User: The target is a DUF1508 domain-containing protein from a Chloroflexota bacterium: MPTGEAVRLYGGRYILRPVSETENGQYQYTIYARQGHKMLDSDPAETKEQAMSNAQQLVSVLEKARQL

The starting nanobody, numbered sequentially, is: DVQLVESGGGLVQPGGSLRLSCAASGRTFSTSTMGWFRQAPGKEREFVVAISSRGKTYDAVSLEGRFTISRDNAKNTVYLQINSLRPEDTAVYYCASINWVYDPSSGYYDVDLYWGQGTLVTVSS

In silico complex, binder last:
Amino acid sequence: MPTGEAVRLYGGRYILRPVSETENGQYQYTIYARQGHKMLDSDPAETKEQAMSNAQQLVSVLEKARQL
Amino acid sequence: DVQLVESGGGLVQPGGSLRLSCAASGRTFSTSTMGWFRQAPGKEREFVVAISSRGKTYDAVSLEGRFTISRDNAKNTVYLQINSLRPEDTAVYYCASINWVYDPSSGYYDVDLYWGQGTLVTVSS
């Protein structure tokens, strides 16, 4: 049940947390830095699974961009 | 702070080619990683390709090399060449600017991510 559960990616460099108030009943995750400050929101989606996928995809792009 | 304006979208036939442009204004184009994303009708926005300030590129594996990004720092412009167009490439294509900015007041790097308005590409048989 994991409302509010964090998902840690790349050793915790990125932390995904659900947004508690989205309009229209959509799901969305915010990406946080390791030390807890907000980096940005990923795209909302109609299901939690797709919203998590959107956030994971964005993190993958950000991590690759950081390495280029 | 940064404005991105895409152009070059339109109607093309399958198998054709198209070049999109993204003109950037604002102060950090030459140090930013630039990228293209797209959003097909009824689908989520997905990553297409990015190019670093040093010219290194990264593209989505599923696109099989049909999408080539380049940049012209003198003109503050990034381009997306799309070859062998397929109907599933129909989407609004968005330019993006990604910059990792150190914030001395917090001691952390923040991500500055800006999006353009998008340009529509329609691939129609």
């Amino acid at each position: 049940m994991p409302t509010g559960e964090a998902v840690r990616l790349y050793g915790g460099r990125y932390i995904l947390r659900p947004v508690s108030e989205t309009e229209n009943g959509q799901y969305q995750y915010t990406i946080y830095a390791r030390q807890g400050h907000k980096m940005l929101d990923s795209d909302p989606a109609e299901t939690k699974e797709q919203a998590m996928s959107n956030a994971q995809q964005l993190v993958s792009v950000l991590e690759k961009a950081r390495q280029l | 702070d940064v404005q991105l304006v895409e152009s070059g979208g339109g109607l093309v036939q399958p198998g054709g080619s198209l070049r999109l442009s993204c003109a950037a204004s604002g102060r950090t184009f030459s140090t930013s990683t630039m990228g293209w994303f797209r959003q097909a009708p009824g689908k989520e926005r997905e990553f297409v390709v990015a190019i670093s300030s040093r010219g290194k590129t990264y593209d989505a594996v599923s696109l099989e090399g049909r999408f080539t990004i380049s940049r012209d720092n003198a003109k503050n412009t990034v381009y997306l060449q799309i070859n062998s167009l397929r109907p599933e490439d129909t989407a609004v294509y968005y330019c993006a600017s990604i910059n990792w900015v150190y914030d001395p007041s917090s001691g952390y790097y923040d991500v500055d991510l800006y999006w353009g308005q998008g340009t529509l590409v329609t691939v129609s048989s």

Expert: All structures and effects described here are computed predictions, not measurements.

User: The binder's Thr33, in CDR1, rests against target Ala65. Should I worry that T33P might wreck binding?

Expert: Yes, binding is predicted to worsen greatly, with no reliable pose. Proline may distort the backbone here.

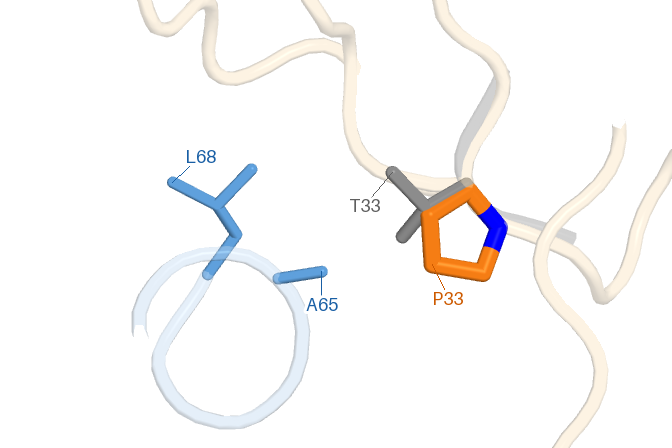
T33P overlaid on the parent pose near target Ala65 and Leu68, with the old side chain gray, the new orange and target residues blue. Each close-up shows one of several predicted models, with close polar atoms joined by dashes; the discussion ignores those that don't recur across predictions.

User: In CDR2, Ser52 touches target Leu68 and Tyr58 touches Lys64 and Leu68, while CDR3's Ile98 grazes Val61 and Leu62. Would S52D+Y58D+I98S strengthen binding?

Expert: No, predicted binding weakens sharply, and no dependable pose emerges. Placing acids beside a leucine may be costly, though no replacement is isolated.

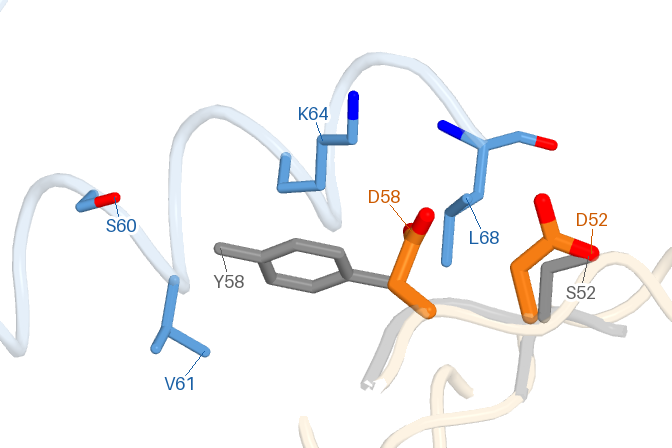
S52D+Y58D overlaid on the parent pose near target Lys64 and Leu68.

User: Binder Asp103 has no stable contact, while Ser52 meets target Leu68. How does S52N+D103N alter recognition?

Expert: Modelled recognition becomes far worse. Without a trustworthy pose, the contacts cannot explain why.

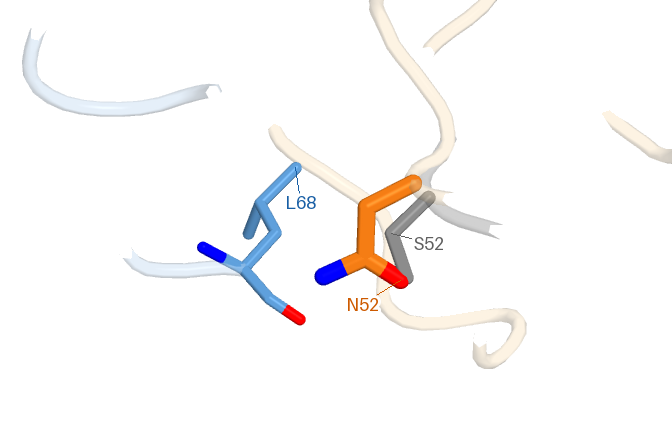
S52N overlaid on the parent pose beside target Leu68.

User: Binder Tyr58 touches target Lys64 and Leu68, Tyr108 touches Gln35 and His37, and Val111 touches Met39. Is Y58L+Y108W+V111A stronger than the parent sequence?

Expert: Yes, it is predicted to be stronger and becomes the parent sequence. The pose shifts: Leu58 adds target Ala65, Trp108 makes only glancing contacts, and Ala111 keeps Met39 while its backbone hydrogen-bonds to Gln35 and His37. Framework Phe37 gains target Leu40, while Arg45 loses its salt bridge to target Asp43. Smaller side chains may let the binder settle differently, but the credit cannot be divided.

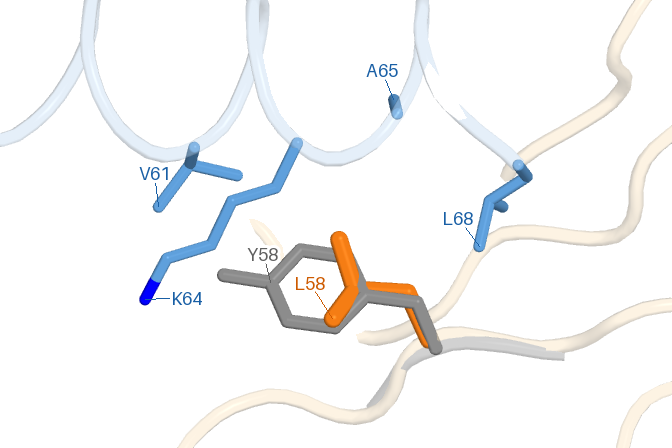
Y58L near target Lys64, Ala65 and Leu68, with the old binder overlaid on the new pose.

User: Binder Asp103 and Asp110 now form salt bridges with target Arg34. D103E+D110F would impair recognition. True?

Expert: Not true; predicted recognition stays about level, and the parent sequence stays. Glu103 has no lasting contact, and Phe110 lies against target His37. That packing may offset the lost salt bridges.

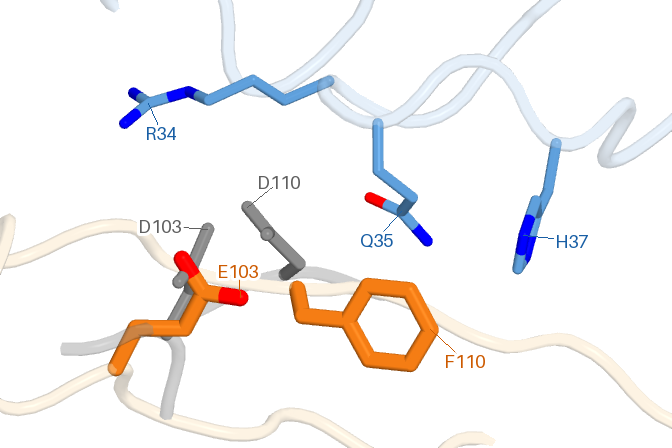
D103E+D110F near target Arg34, Gln35 and His37.

User: Trp100 in CDR3 contacts target Tyr14 and Arg66. Is W100F worth synthesizing for tighter binding?

Expert: Likely yes; predicted binding improves, and the replacement is kept. Phe100 retains Arg66, binder Ala111 now meets target Arg13 and Tyr14, and the backbone of binder Tyr109 hydrogen-bonds to Arg13. The smaller ring may let the loop approach that strand.

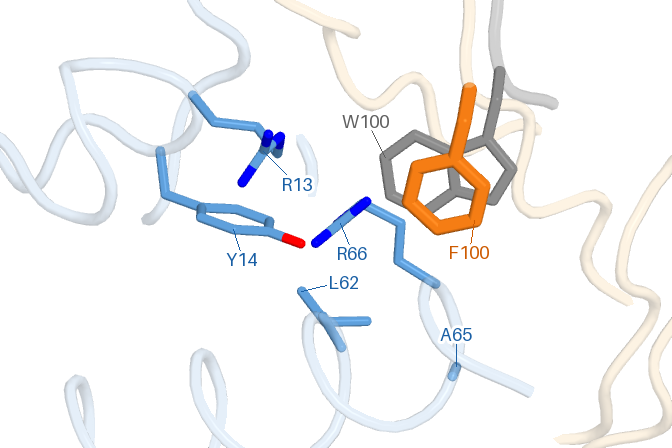
W100F near target Arg13, Tyr14 and Arg66.

User: Binder Ser106 skims target Arg34, and Tyr109 and Ala111 hold those new strand contacts. Should I worry about S106K+Y109M+A111S?

Expert: Yes, binding is expected to be much worse. Lys106 finds no steady partner, and the backbones of Met109 and Ser111 bond to target Arg34 and His37 instead. Leaving Arg13 and Tyr14 may be the cost.

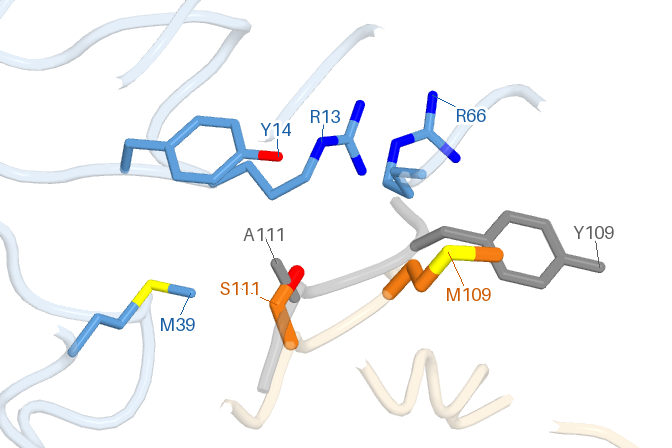
Y109M+A111S near target Arg13, Tyr14 and Met39.

User: Binder Asp110 pairs with target Arg34, and Asp112 hydrogen-bonds to Gln35 and His37. Would D110T+D112H bind more strongly?

Expert: No, computed binding is far weaker, with no credible pose. Since Asp110 proved replaceable earlier, losing Asp112's hydrogen bonds is a plausible cause, though unproven.

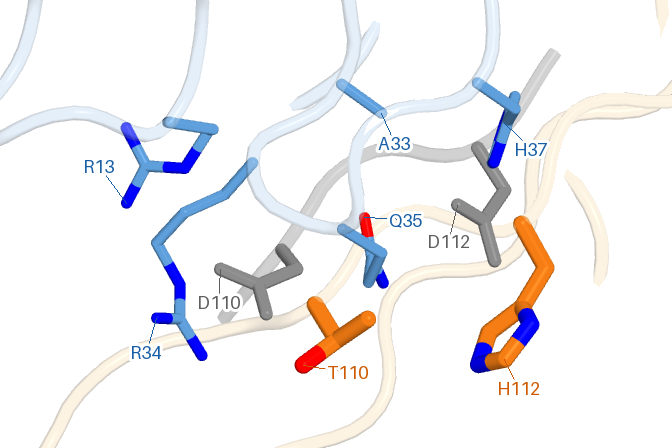
D110T+D112H overlaid on the parent pose near target Arg34, Gln35 and His37.

User: Binder Thr33 and Ile98 only brush target Ala65. How does T33W+I98Y change recognition?

Expert: Predicted recognition worsens greatly. In a different pose, Trp33 meets target Leu58 and Val61, and Tyr98 meets Val61 and Lys64. The large rings may not fit against the helix in the previous arrangement.

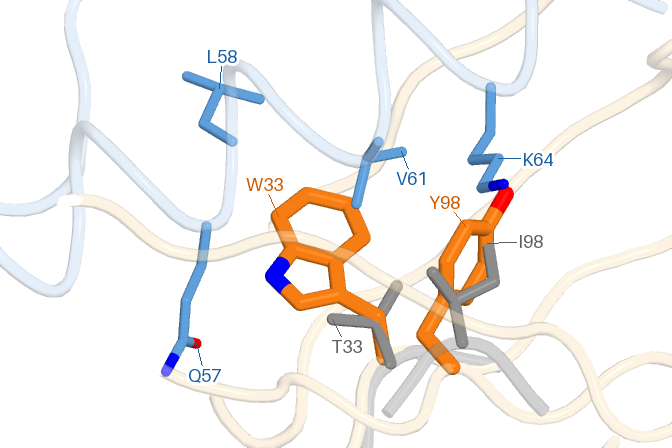
T33W+I98Y near target Leu58, Val61 and Lys64, with the old binder overlaid on the new pose.

User: Binder Asp103 forms a salt bridge with target Arg34, and Trp108 lies on Gly11. Is D103N+W108T stronger than the parent sequence?

Expert: Yes, it is predicted to be stronger, and both replacements carry forward. Asn103 only grazes target Arg34 and Gln35, while Thr108 hydrogen-bonds to Arg13. A small polar residue may suit that arginine, although either replacement could be responsible.

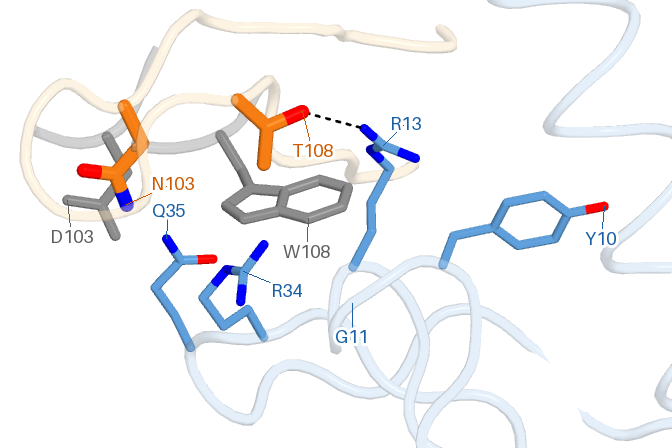
D103N+W108T near target Gly11, Arg13 and Arg34.

User: Ala50 in CDR2 scarcely reaches target Leu68. A50I would impair recognition. True?

Expert: True, and severely so in the prediction. Ile50 contacts target Ala65 and Leu68, but binder Leu58 loses Leu68 and Ala111 loses Tyr14. The added bulk seems to displace existing packing.

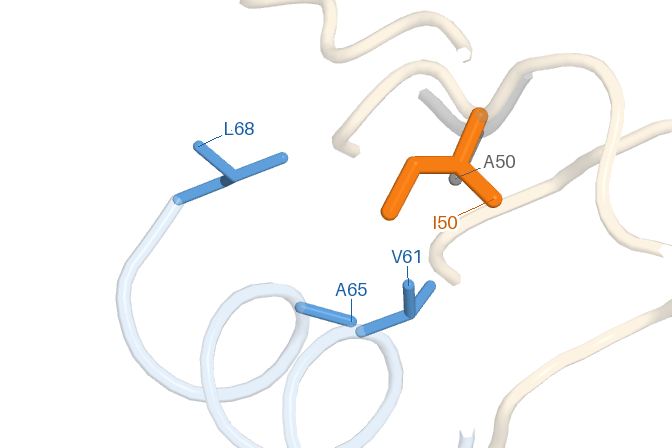
A50I near target Val61, Ala65 and Leu68.

User: Binder Tyr109 bonds to target Arg13 through its backbone. Is Y109W worth making for tighter binding?

Expert: No, it is expected to bind far worse, with no convincing pose. Although the contact uses the backbone, a larger ring may disturb the loop shape that presents it.

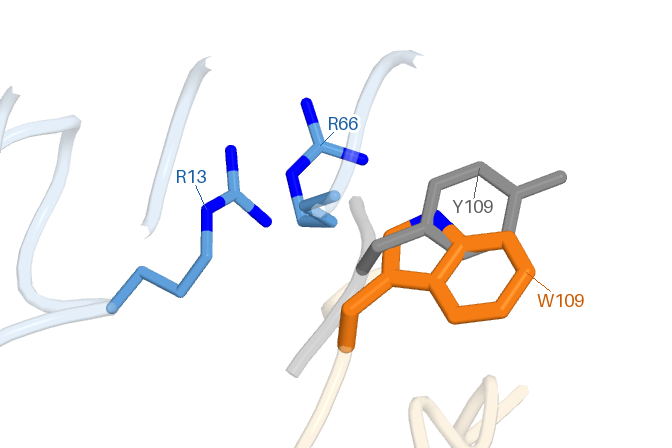
Y109W near target Arg13 and Arg66.

User: Should I worry about S52N+Y109W, which also changes the binder serine resting on target Leu68?

Expert: Yes, predicted binding falls steeply. Asn52 hydrogen-bonds to Leu68's backbone, but Trp109 only skims the target, and binder Thr108 loses its bond to Arg13. Y109W alone could account for the decline.

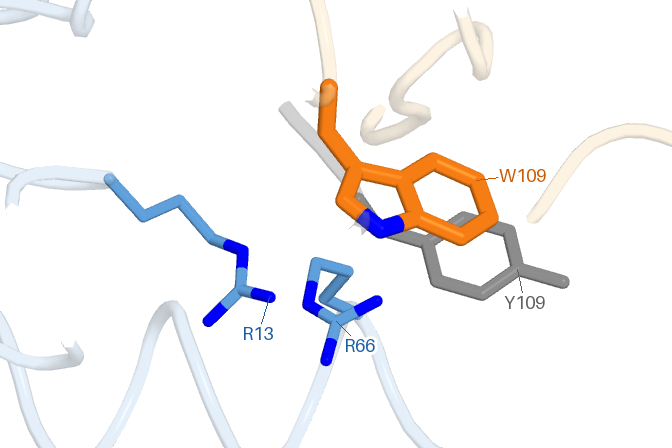
Y109W in the paired variant, near target Arg13 and Arg66.

User: Binder Lys56 touches target Leu68, and Ala111 sits against Arg13 and Tyr14. Would K56F+A111Y strengthen binding?

Expert: No, modelled binding is much weaker, and the pose is uncertain. Tyrosine may overfill alanine's space, though K56F could contribute.

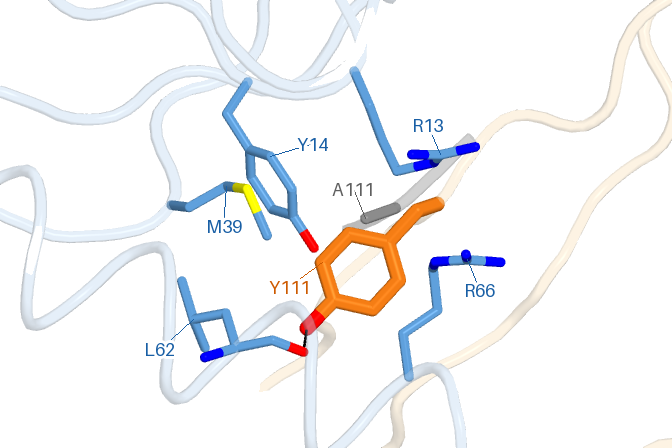
A111Y near target Arg13, Tyr14 and Met39.

User: Binder Phe100 rests on target Ala65 and Arg66, while Asp110 bonds with Arg34 and Gln35. How does F100A+D110N affect recognition?

Expert: Predicted recognition deteriorates sharply, leaving no reliable pose. Losing ring packing, negative charge or both may explain it.

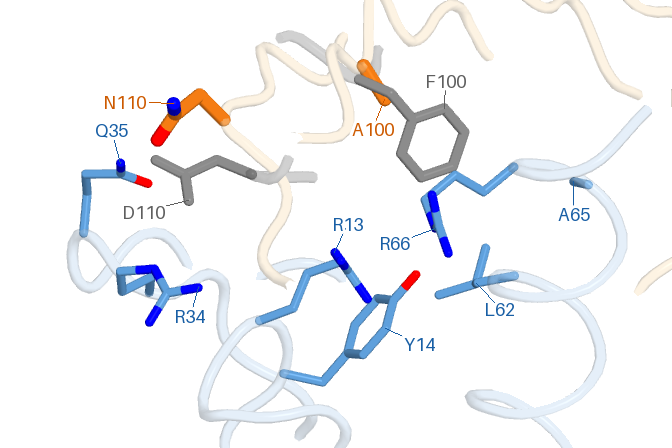
F100A+D110N overlaid on the parent pose near target Arg34, Ala65 and Arg66.

User: Binder Leu58 contacts target Lys64 and Leu68, and Tyr109's backbone bonds to Arg13. Is L58Y+Y109W stronger than the parent sequence?

Expert: No, it is predicted to be far weaker and cannot be placed reliably. Because Y109W is damaging alone, this says little about restoring Tyr58.

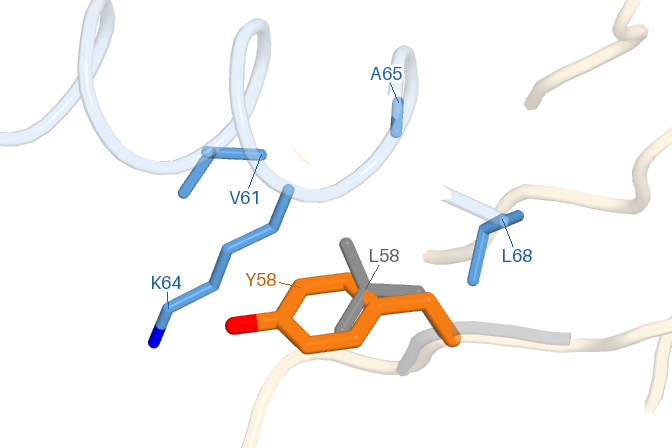
L58Y overlaid on the parent pose near target Lys64 and Leu68.

User: Binder Lys56 leans on target Leu68, and Phe100 on Ala65 and Arg66. K56G+F100L would impair recognition. True?

Expert: True; computed recognition is far poorer, with no dependable pose. Glycine removes a packing side chain and leucine lacks the flat ring, so either could loosen the fit.

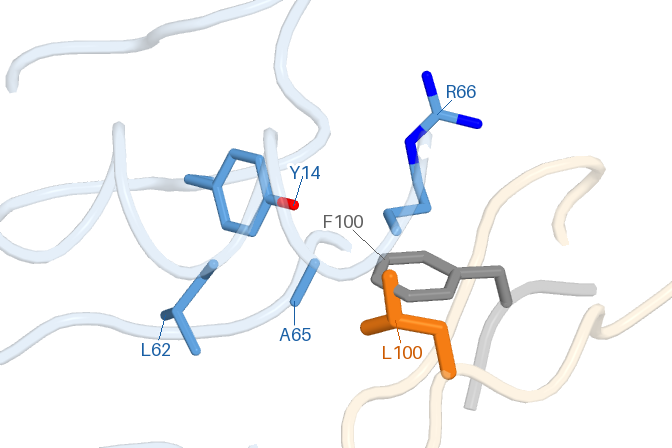
F100L near target Tyr14, Ala65 and Arg66.

User: Which design comes out best across the trials, and what does this target want?

Expert: The best carries Y58L+W100F+D103N+Y108T+V111A: DVQLVESGGGLVQPGGSLRLSCAASGRTFSTSTMGWFRQAPGKEREFVVAISSRGKTLDAVSLEGRFTISRDNAKNTVYLQINSLRPEDTAVYYCASINFVYNPSSGTYDADLYWGQGTLVTVSS

It is predicted to bind far better than the start, with moderate confidence in its interface.

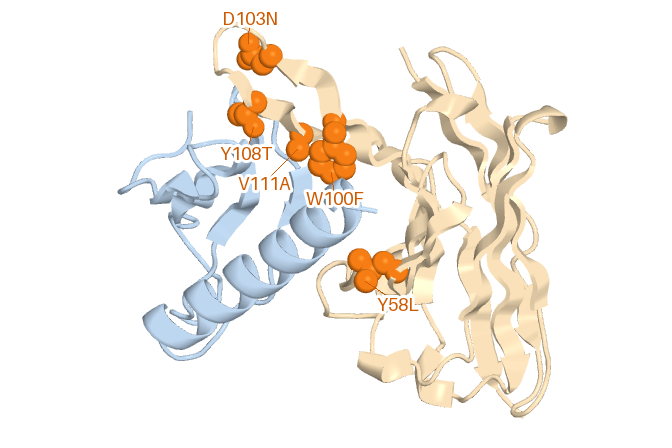
The final complex, with the target pale blue, the binder pale orange and changed side chains as orange spheres.

Along the target's last helix and tail, the predictions favor packing without excess bulk: binder Phe47 on Val61, Leu58 on Lys64 and Leu68, Ser52 and Lys56 on Leu68, and Phe100 on Ala65 and Arg66. Only the preference for phenylalanine over tryptophan at 100 is an isolated gain.

At target Arg13 and Tyr14, they favor a close-fitting CDR3, with polar Thr108, Tyr109's backbone bond and small Ala111. The binder's acidic Asp110 and Asp112 meet target Arg34, Gln35 and His37, though salt bridges to Arg34 appear dispensable in one trial. Hydrophobic binder residues Phe37, Leu113 and Trp115, never varied, cover target Met39 and Leu40.

The predictions argue against proline at binder position 33, isoleucine at 50 and tryptophan at 109. Less certainly, because these came in combinations, they disfavor acids at 52 and 58, large rings at 33, 98 and 111, replacing Asp112, and removing the ring at 100.